Q: The target is the 8-oxo-dGTP pyrophosphatase MutT from Pseudomonadota: MNKEVRVTYRDSDLDVRVQLAALCWNESKDGTRILLITSRDTGRWVLPKGWPMADRSHADAALTEAWEEAGVTGATDGFPVGNYSYDKVLCRDTDLALRCDVEVYPVRVASLARKYPEYRQRRRKWFSPEKAARKVDEPDLQQLILAFAAGNAKQTGAEESGSVQGVARV

The starting binder is: MRRRYGELSAAAEITSIRLDPSGRYLIIDARVTIETDVGRETAPARMRVPRGTDDFDAVRREIAEAVIRELAR

Structure prediction before any mutation:
Amino acid sequence: MNKEVRVTYRDSDLDVRVQLAALCWNESKDGTRILLITSRDTGRWVLPKGWPMADRSHADAALTEAWEEAGVTGATDGFPVGNYSYDKVLCRDTDLALRCDVEVYPVRVASLARKYPEYRQRRRKWFSPEKAARKVDEPDLQQLILAFAAGNAKQTGAEESGSVQGVARV
Amino acid sequence: MRRRYGELSAAAEITSIRLDPSGRYLIIDARVTIETDVGRETAPARMRVPRGTDDFDAVRREIAEAVIRELAR
Repeated sequence: MNKEVRVTYRDSDLDVRVQLAALCWNESKDGTRILLITSRDTGRWVLPKGWPMADRSHADAALTEAWEEAGVTGATDGFPVGNYSYDKVLCRDTDLALRCDVEVYPVRVASLARKYPEYRQRRRKWFSPEKAARKVDEPDLQQLILAFAAGNAKQTGAEESGSVQGVARV
Repeated sequence: MRRRYGELSAAAEITSIRLDPSGRYLIIDARVTIETDVGRETAPARMRVPRGTDDFDAVRREIAEAVIRELAR
């Protein structure tokens, strides 16, 4: 008696699933920038994210969400940088929320499209890592953003001192 | 295509009911079981309803339907 809406499933029990998010970033003359978008539900600043997709990896799902929700074209190495949890609001009248675990993939932004699937539904904005951390609500995401940026600054600094590669893009 | 799944169902099981600090609402914790063509997943959900609420089948239905709507977007 717990089921409300039925669509029959054919396979057996499988793994617990998480959402996939894109930590979209680039380098500017002022350092690492983090791209955030507004949630359709609450208007709060969040990462682009969504549910797993049957036909692609978690990393490719994160890239897909970055495109659909933020107009991002970019690349990831396919390894997550961390996880966070949040409560996804499904109904404002009752504050119904679903607890979601989120696996975060770094996405270096190559370009931003002016029009993309959700451009009318969301705002997007670049932030410094410190400001991005203050804009998001989840303490573990705040820490993840700051740790990512600190690691990125070390790598960028090492590349400048020992390498001639690495071209920043918007 | 909005559908990421060939099949999709959800069910909610209430795991706790408690009174919120104001005394005017029930805080409902539930475990949602989601079944798709890629597998089965569970996730916690939380909902607030008026203290006088007594139709918990309707509460479970509302949770499950909201989850289905979200995943079908």

All structures and changes in binding here are predictions, not measurements.

Would p.Met47Phe disrupt binding?

A: Yes, binding is predicted to weaken. The binder's strand residue Met47 rests against target Thr94 and Leu96, and with phenylalanine the complex cannot be modelled reliably. A rigid ring may fit poorly where a flexible chain can adapt.

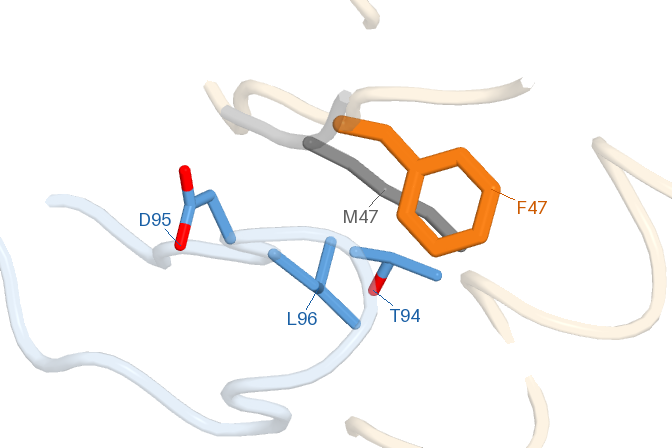
p.Met47Phe beside target Thr94, Asp95 and Leu96, with the old side chain gray, the new one orange and target residues blue. Here and below, any dashes link polar atoms that lie close in one sampled model; the description keeps to bonds found in a majority of the models.

Q: Does p.Tyr5Met/p.Ser9Tyr/p.Val67Met/p.Glu70Tyr hurt binding?

A: Yes, in the prediction it does. In the baseline, binder Tyr5 hydrogen-bonds to the target's Pro52 backbone, Ser9 touches target Arg6, Val67 meets target Leu98, and Glu70 pairs with target Lys88. This candidate has no dependable placement, and no single substitution can be blamed.

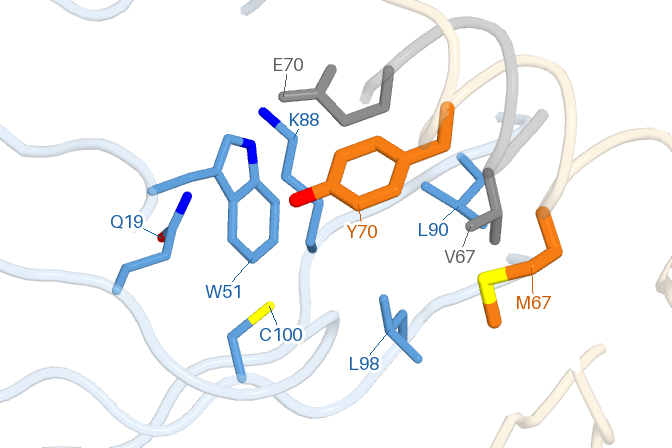
p.Glu70Tyr and p.Val67Met with target Trp51, Lys88, Leu90 and Leu98.

Q: Characterise the outcome of p.Glu70Gln.

A: Predicted binding is impaired. Glu70, on the binder's helix, lies against target Leu90 and forms a salt bridge with Lys88. Glutamine is similar in size but neutral, and leaves the binder's position uncertain, suggesting that the negative charge matters.

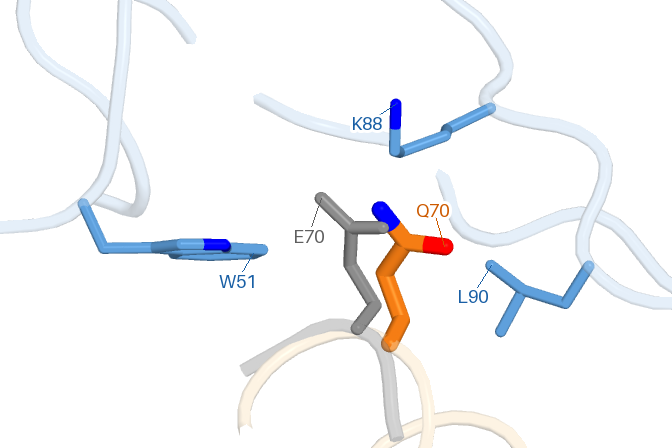
p.Glu70Gln with target Trp51, Lys88 and Leu90.

Q: Is p.Arg73Lys favourable or unfavourable?

A: Neither; it is predicted to be neutral. The binder's terminal Arg73 sits near the target's similarly charged Arg40 and Lys88. Lysine makes no lasting contact, so apparently little is gained or lost. The starting design remains the baseline.

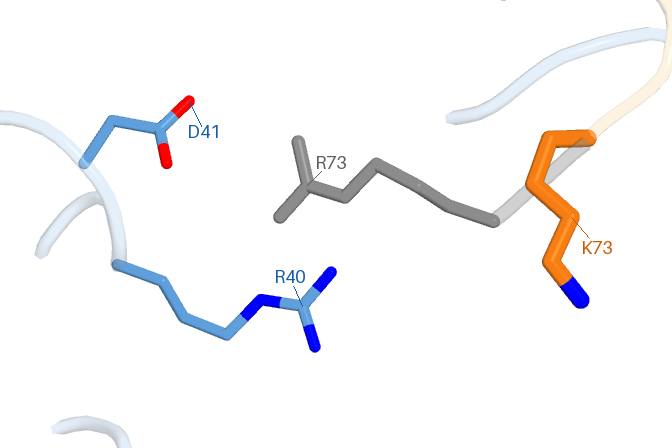
p.Arg73Lys near target Arg40 and Asp41.

Q: Would p.Glu41Gln disrupt binding?

A: No, it greatly enhances predicted binding. Binder strand residue Glu41 touches target Val16 and forms a salt bridge with Arg17. Glutamine hydrogen-bonds to Arg17 instead and also to the backbone of target Val18, plausibly because an amide can donate hydrogen bonds as a carboxylate cannot. The binder shifts, and its Ile68 leaves target Val5. This candidate becomes the baseline.

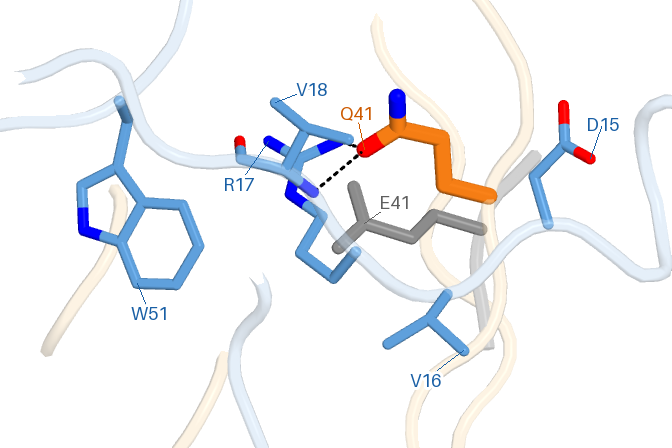
p.Glu41Gln with target Val16, Arg17 and Val18.

Q: Does p.Val38Tyr/p.Arg48Met/p.Ala66Arg/p.Arg73Met hurt binding?

A: Yes, modelled binding suffers badly. The binder's loop residue Val38 touches target Pro52, Met53 and Ala54, whereas tyrosine reaches only Ala54. The methionines give up salt bridges, from binder position 48 to target Asp95 and from 73 to target Asp41. Binder Arg66 adds contact with target Cys91 and Leu96, but the binder moves and loses its Tyr5 hydrogen bond. These effects cannot be separated.

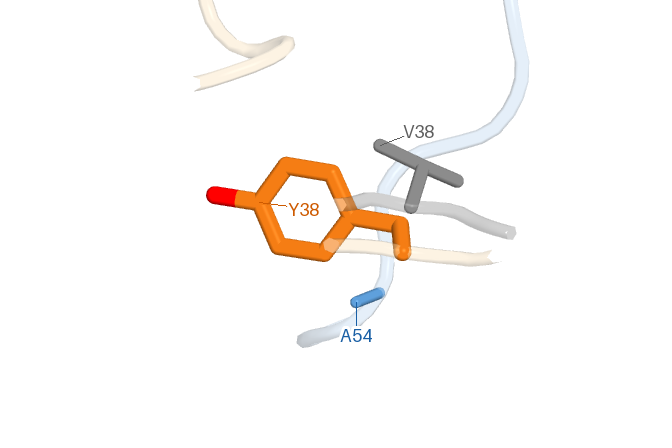
p.Val38Tyr beside target Ala54, with the old binder overlaid on the new pose.

Q: Characterise the outcome of p.Gln41Asp.

A: Binding is expected to be impaired. Aspartate restores a salt bridge to target Arg17 but loses the hydrogen bond to the Val18 backbone. The binder shifts, breaking its Tyr5 hydrogen bond and Arg73 salt bridge. Both acids trail glutamine, so this site seems to prefer a neutral residue despite the nearby arginine.

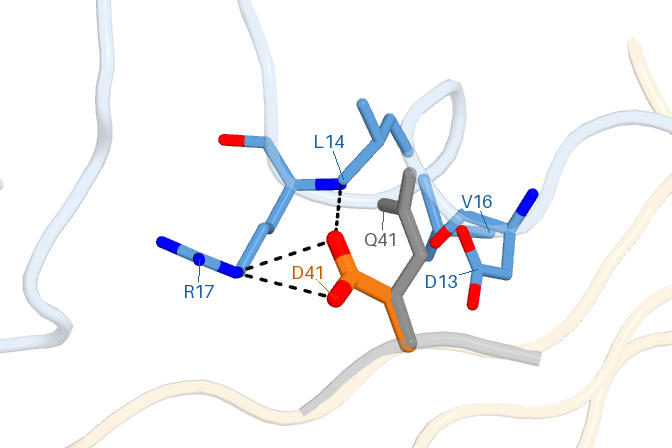
p.Gln41Asp near target Val16 and Arg17, with the old binder overlaid on the new pose.

Q: Is p.Val38Ala favourable or unfavourable?

A: Favourable, by prediction. Alanine keeps valine's contacts with target Pro52, Met53 and Ala54, and its smaller size may let the loop settle more comfortably. Binder Asp37 now touches target Ala54 and binder Arg3 pairs with target Glu68, although binder Arg40 approaches the like charge of target Arg6. This is the new baseline.

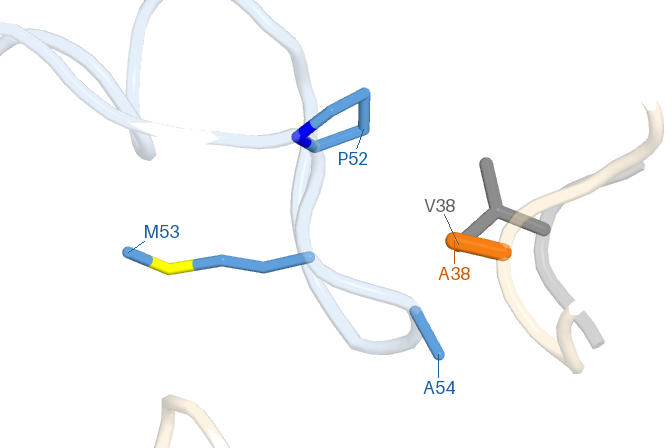
p.Val38Ala against target Pro52, Met53 and Ala54.

Q: Would p.Leu8Ile/p.Gln41Tyr/p.Asp54Thr/p.Glu62Arg disrupt binding?

A: No, predicted binding improves. Binder Tyr41 trades glutamine's hydrogen bonds for broad contact with target Asp15, Val18 and Pro52. Binder positions 8 and 54 have no persistent contact before or after, and 62 only grazes the target. Elsewhere, binder Glu35 gains a hydrogen bond to target Tyr9, while Asp37's contact and Arg40's like-charge encounter disappear. The ring is a plausible contributor, but its effect is not isolated. All these substitutions enter the baseline.

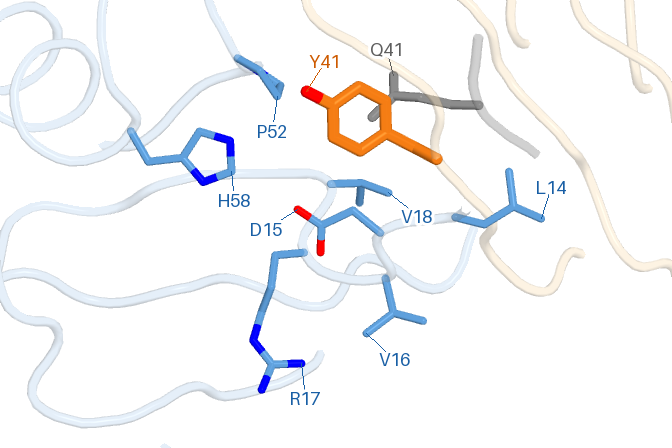
p.Gln41Tyr with target Asp15, Val18 and Pro52.

Q: Does p.Arg48Tyr hurt binding?

A: No, computed binding is essentially unchanged. Tyrosine lies against target Asp95 instead of forming a salt bridge with it, and the binder strand keeps its backbone hydrogen bond to target Thr94. The charge pair looks dispensable, though Arg48 stays in the baseline.

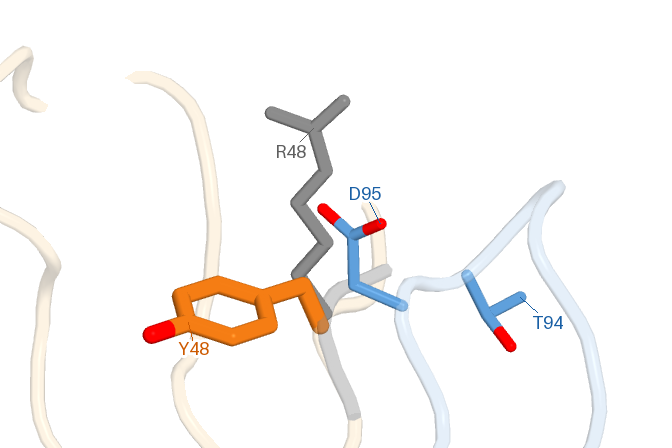
p.Arg48Tyr beside target Thr94 and Asp95.

Q: Characterise the outcome of p.Val32Thr/p.Arg40Asn/p.Ala43Ile/p.Glu70Arg.

A: Predicted binding is severely impaired. Binder Thr32 only brushes target Leu98, and Asn40 loses arginine's contact with target Tyr9 and its backbone bond to Asp15. Binder Ile43 touches more of the target, but Arg70 turns the salt bridge with target Lys88 into a meeting of like charges. The binder shifts, its Glu35 and Thr42 losing contacts too. The charge reversal is one suspect among several.

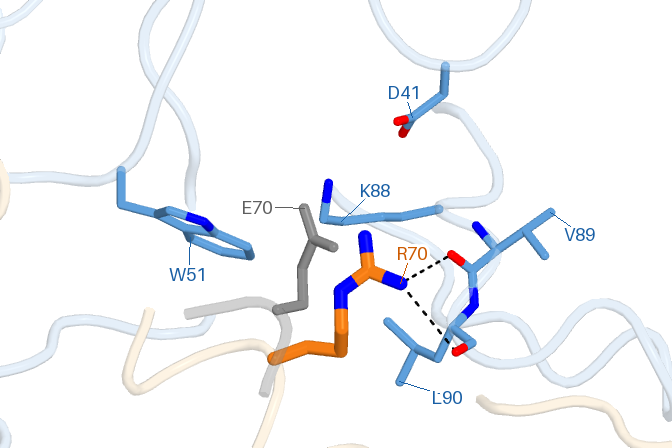
p.Glu70Arg with target Trp51, Lys88, Val89 and Leu90.

Q: Is p.Arg62His favourable or unfavourable?

A: Neither; it looks neutral in the model. Arg62, on the binder's helix, skims target Cys91, Thr94 and Leu96. Histidine rests on Cys91 and hydrogen-bonds to Thr94, while binder Arg48 moves its contact from Thr94 to Asp95. The new bond brings no evident benefit, and the baseline stands.

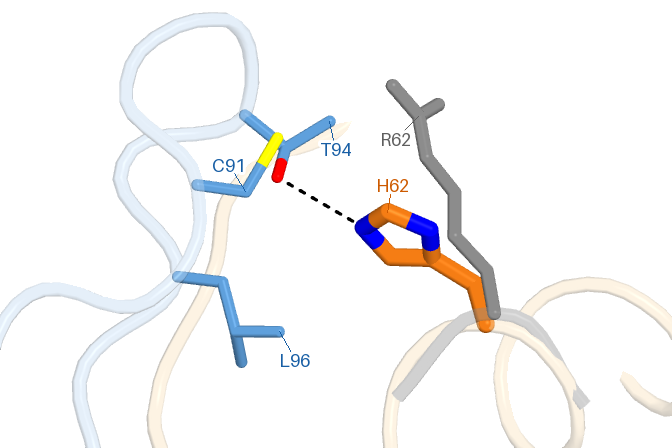
p.Arg62His with target Cys91, Thr94 and Leu96.

Q: Would p.Val32Ile/p.Arg46Val/p.Arg62Lys/p.Glu70Arg disrupt binding?

A: Yes, predicted binding drops sharply. Binder Ile32 loses target Leu98, Val46 keeps the backbone bond to target Ala97, and Lys62 remains peripheral. Binder Arg70 finds a salt bridge with target Asp41 but again faces Lys88. The binder moves, losing its Glu35 and Arg40 contacts with target Tyr9. Both candidates carrying Arg70 also alter Val32, so the cause remains unresolved.

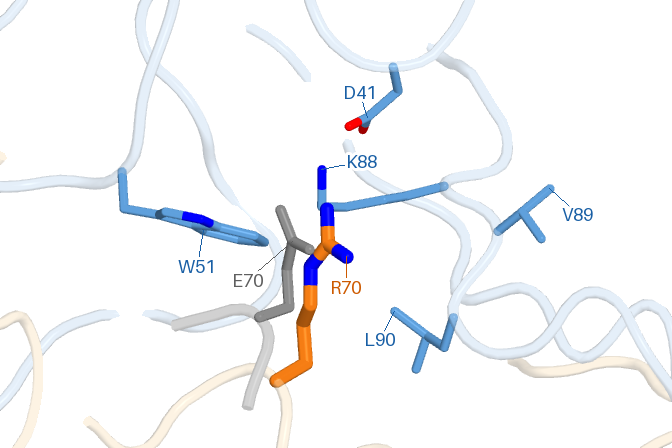
p.Glu70Arg with target Asp41, Trp51, Lys88 and Leu90.

Q: Does p.Glu70Lys hurt binding?

A: Yes, it is predicted to. Lysine pairs with target Asp41 but gives up the Lys88 salt bridge and the Trp51 contact, and the shifted binder loses its hold on target Tyr9 and Val18. Since neutral glutamine also fares worse, the acid's pairing with Lys88 probably helps position the helix.

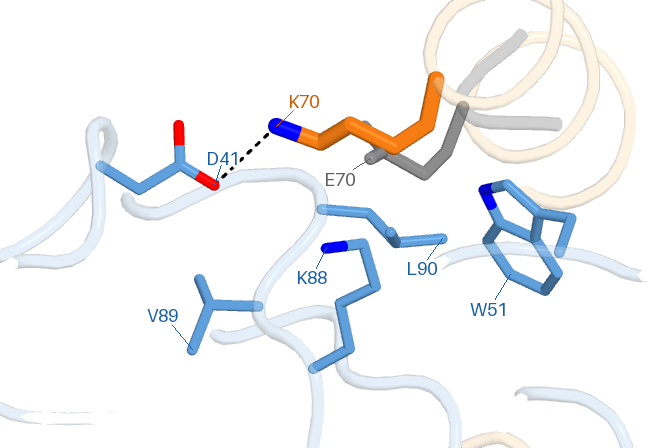
p.Glu70Lys with target Asp41, Trp51, Lys88 and Leu90.

Q: Characterise the outcome of p.Ala38Val.

A: Modelled binding is greatly impaired. The restored valine touches only target Ala54, where alanine also meets Pro52 and Met53. Binder Glu35 and Arg40 lose target Tyr9, although binder Arg2 gains a salt bridge to target Glu65. Alanine outperforms valine in both backgrounds, suggesting that space here is tight.

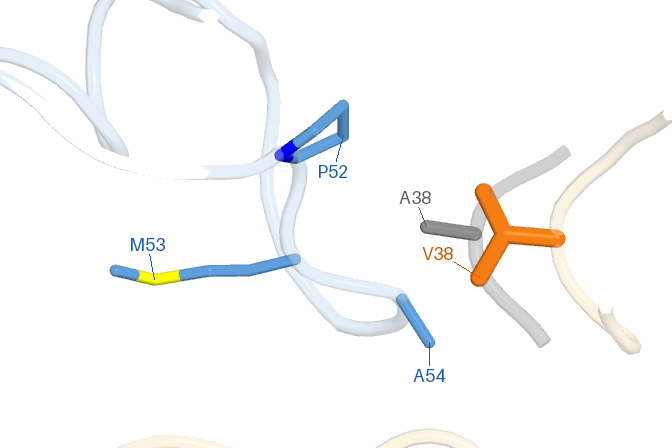
p.Ala38Val with target Pro52, Met53 and Ala54.

Q: Is p.Glu35Pro favourable or unfavourable?

A: Strongly unfavourable, according to the prediction. Binder strand residue Glu35 leans on target Tyr9 and hydrogen-bonds to it; proline does neither. The binder shifts, its Tyr5 and Ala38 both losing target Pro52. Proline lacks a backbone NH and may distort the strand, so the missing side-chain bond need not be the whole explanation.

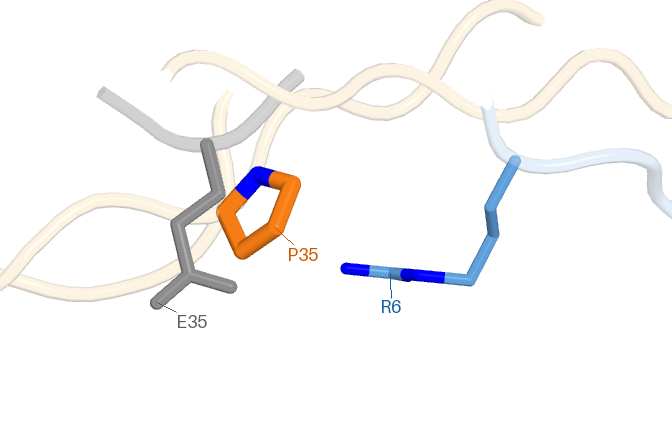
p.Glu35Pro near target Arg6, with the old binder overlaid on the new pose.

Q: Would p.Arg46Ala disrupt binding?

A: No, predicted binding looks undisturbed. This binder strand position bonds to target Ala97 through the backbone, which alanine does equally well, and binder Ala45 gains contact with target Leu98. The long side chain seems unnecessary, but the baseline keeps it.

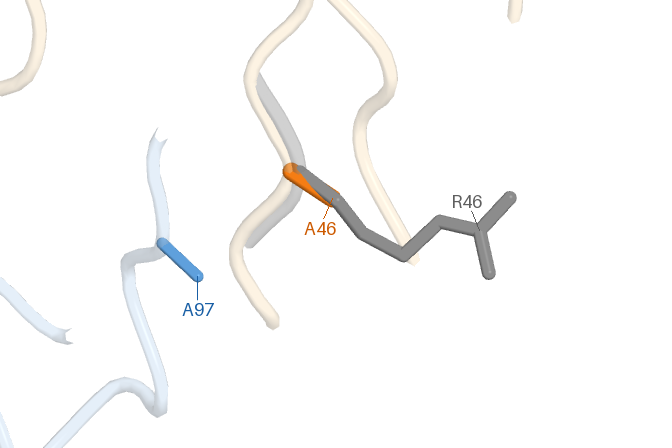
p.Arg46Ala beside target Ala97.

Q: Does p.Val67Phe hurt binding?

A: Yes, computed binding is much weaker. Val67, on the binder's helix, only lightly contacts target Leu90 and Leu98. Phenylalanine presses against target Trp51 and Leu98, but the binder shifts and loses hydrogen bonds to target Tyr9 and Asp15, along with its Tyr41 contact to Val18. The ring may wedge the partners out of alignment.

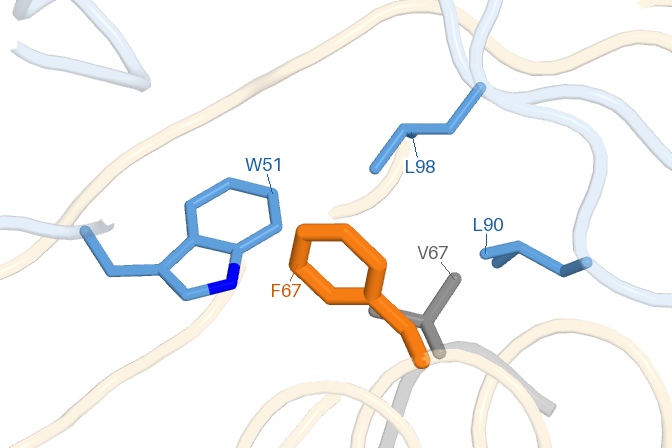
p.Val67Phe with target Trp51, Leu90 and Leu98.

Q: Which design is best overall?

A: The baseline carrying p.Leu8Ile/p.Val38Ala/p.Glu41Tyr/p.Asp54Thr/p.Glu62Arg relative to the start. It is predicted to bind far better than the starting design, with a confidently modelled interface.

Its sequence is: MRRRYGEISAAAEITSIRLDPSGRYLIIDARVTIETDAGRYTAPARMRVPRGTTDFDAVRRRIAEAVIRELAR

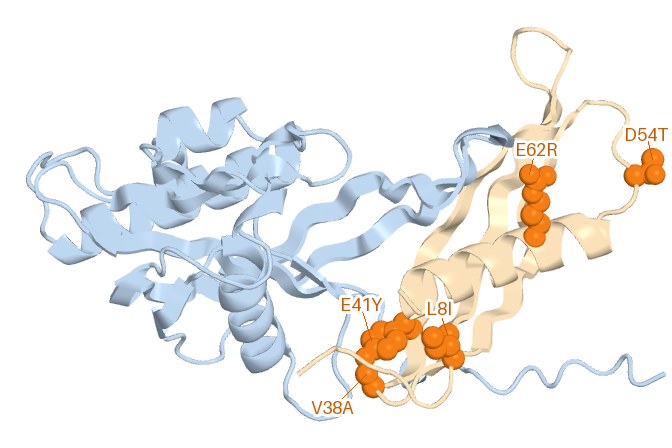
The final complex, with the target pale blue, the binder pale orange and side chains that differ from the start as orange spheres.

Q: What does this target want from a binder?

A: The predictions favour a strand that bonds backbone to backbone, from binder positions 40 and 42 to target Asp15, and from 44, 46 and 48 to target Arg99, Ala97 and Thr94. Side chains at 46 and 48 appear replaceable, as do those at peripheral positions 62 and 73.

They also favour a small residue at binder position 38 against target Pro52 to Ala54, and a neutral one at 41, either hydrogen-bonding glutamine or, with its accompanying substitutions, tyrosine. Binder Glu70 is preferred opposite target Lys88, and Glu35 beside target Tyr9, though only proline is compared there. Nonpolar contacts complete the modelled interface: binder Met47 and Ile63 on target Leu96, Val32 and Ala43 on Leu98, Ala66 on Leu90, Leu71 on Trp51, and Tyr5 on Pro52.

The predictions argue against phenylalanine at binder positions 47 and 67, extra bulk at 38, acids at 41, proline at 35, and removing or reversing the charge at 70. A new local contact seems worth little if it displaces the rest of the interface.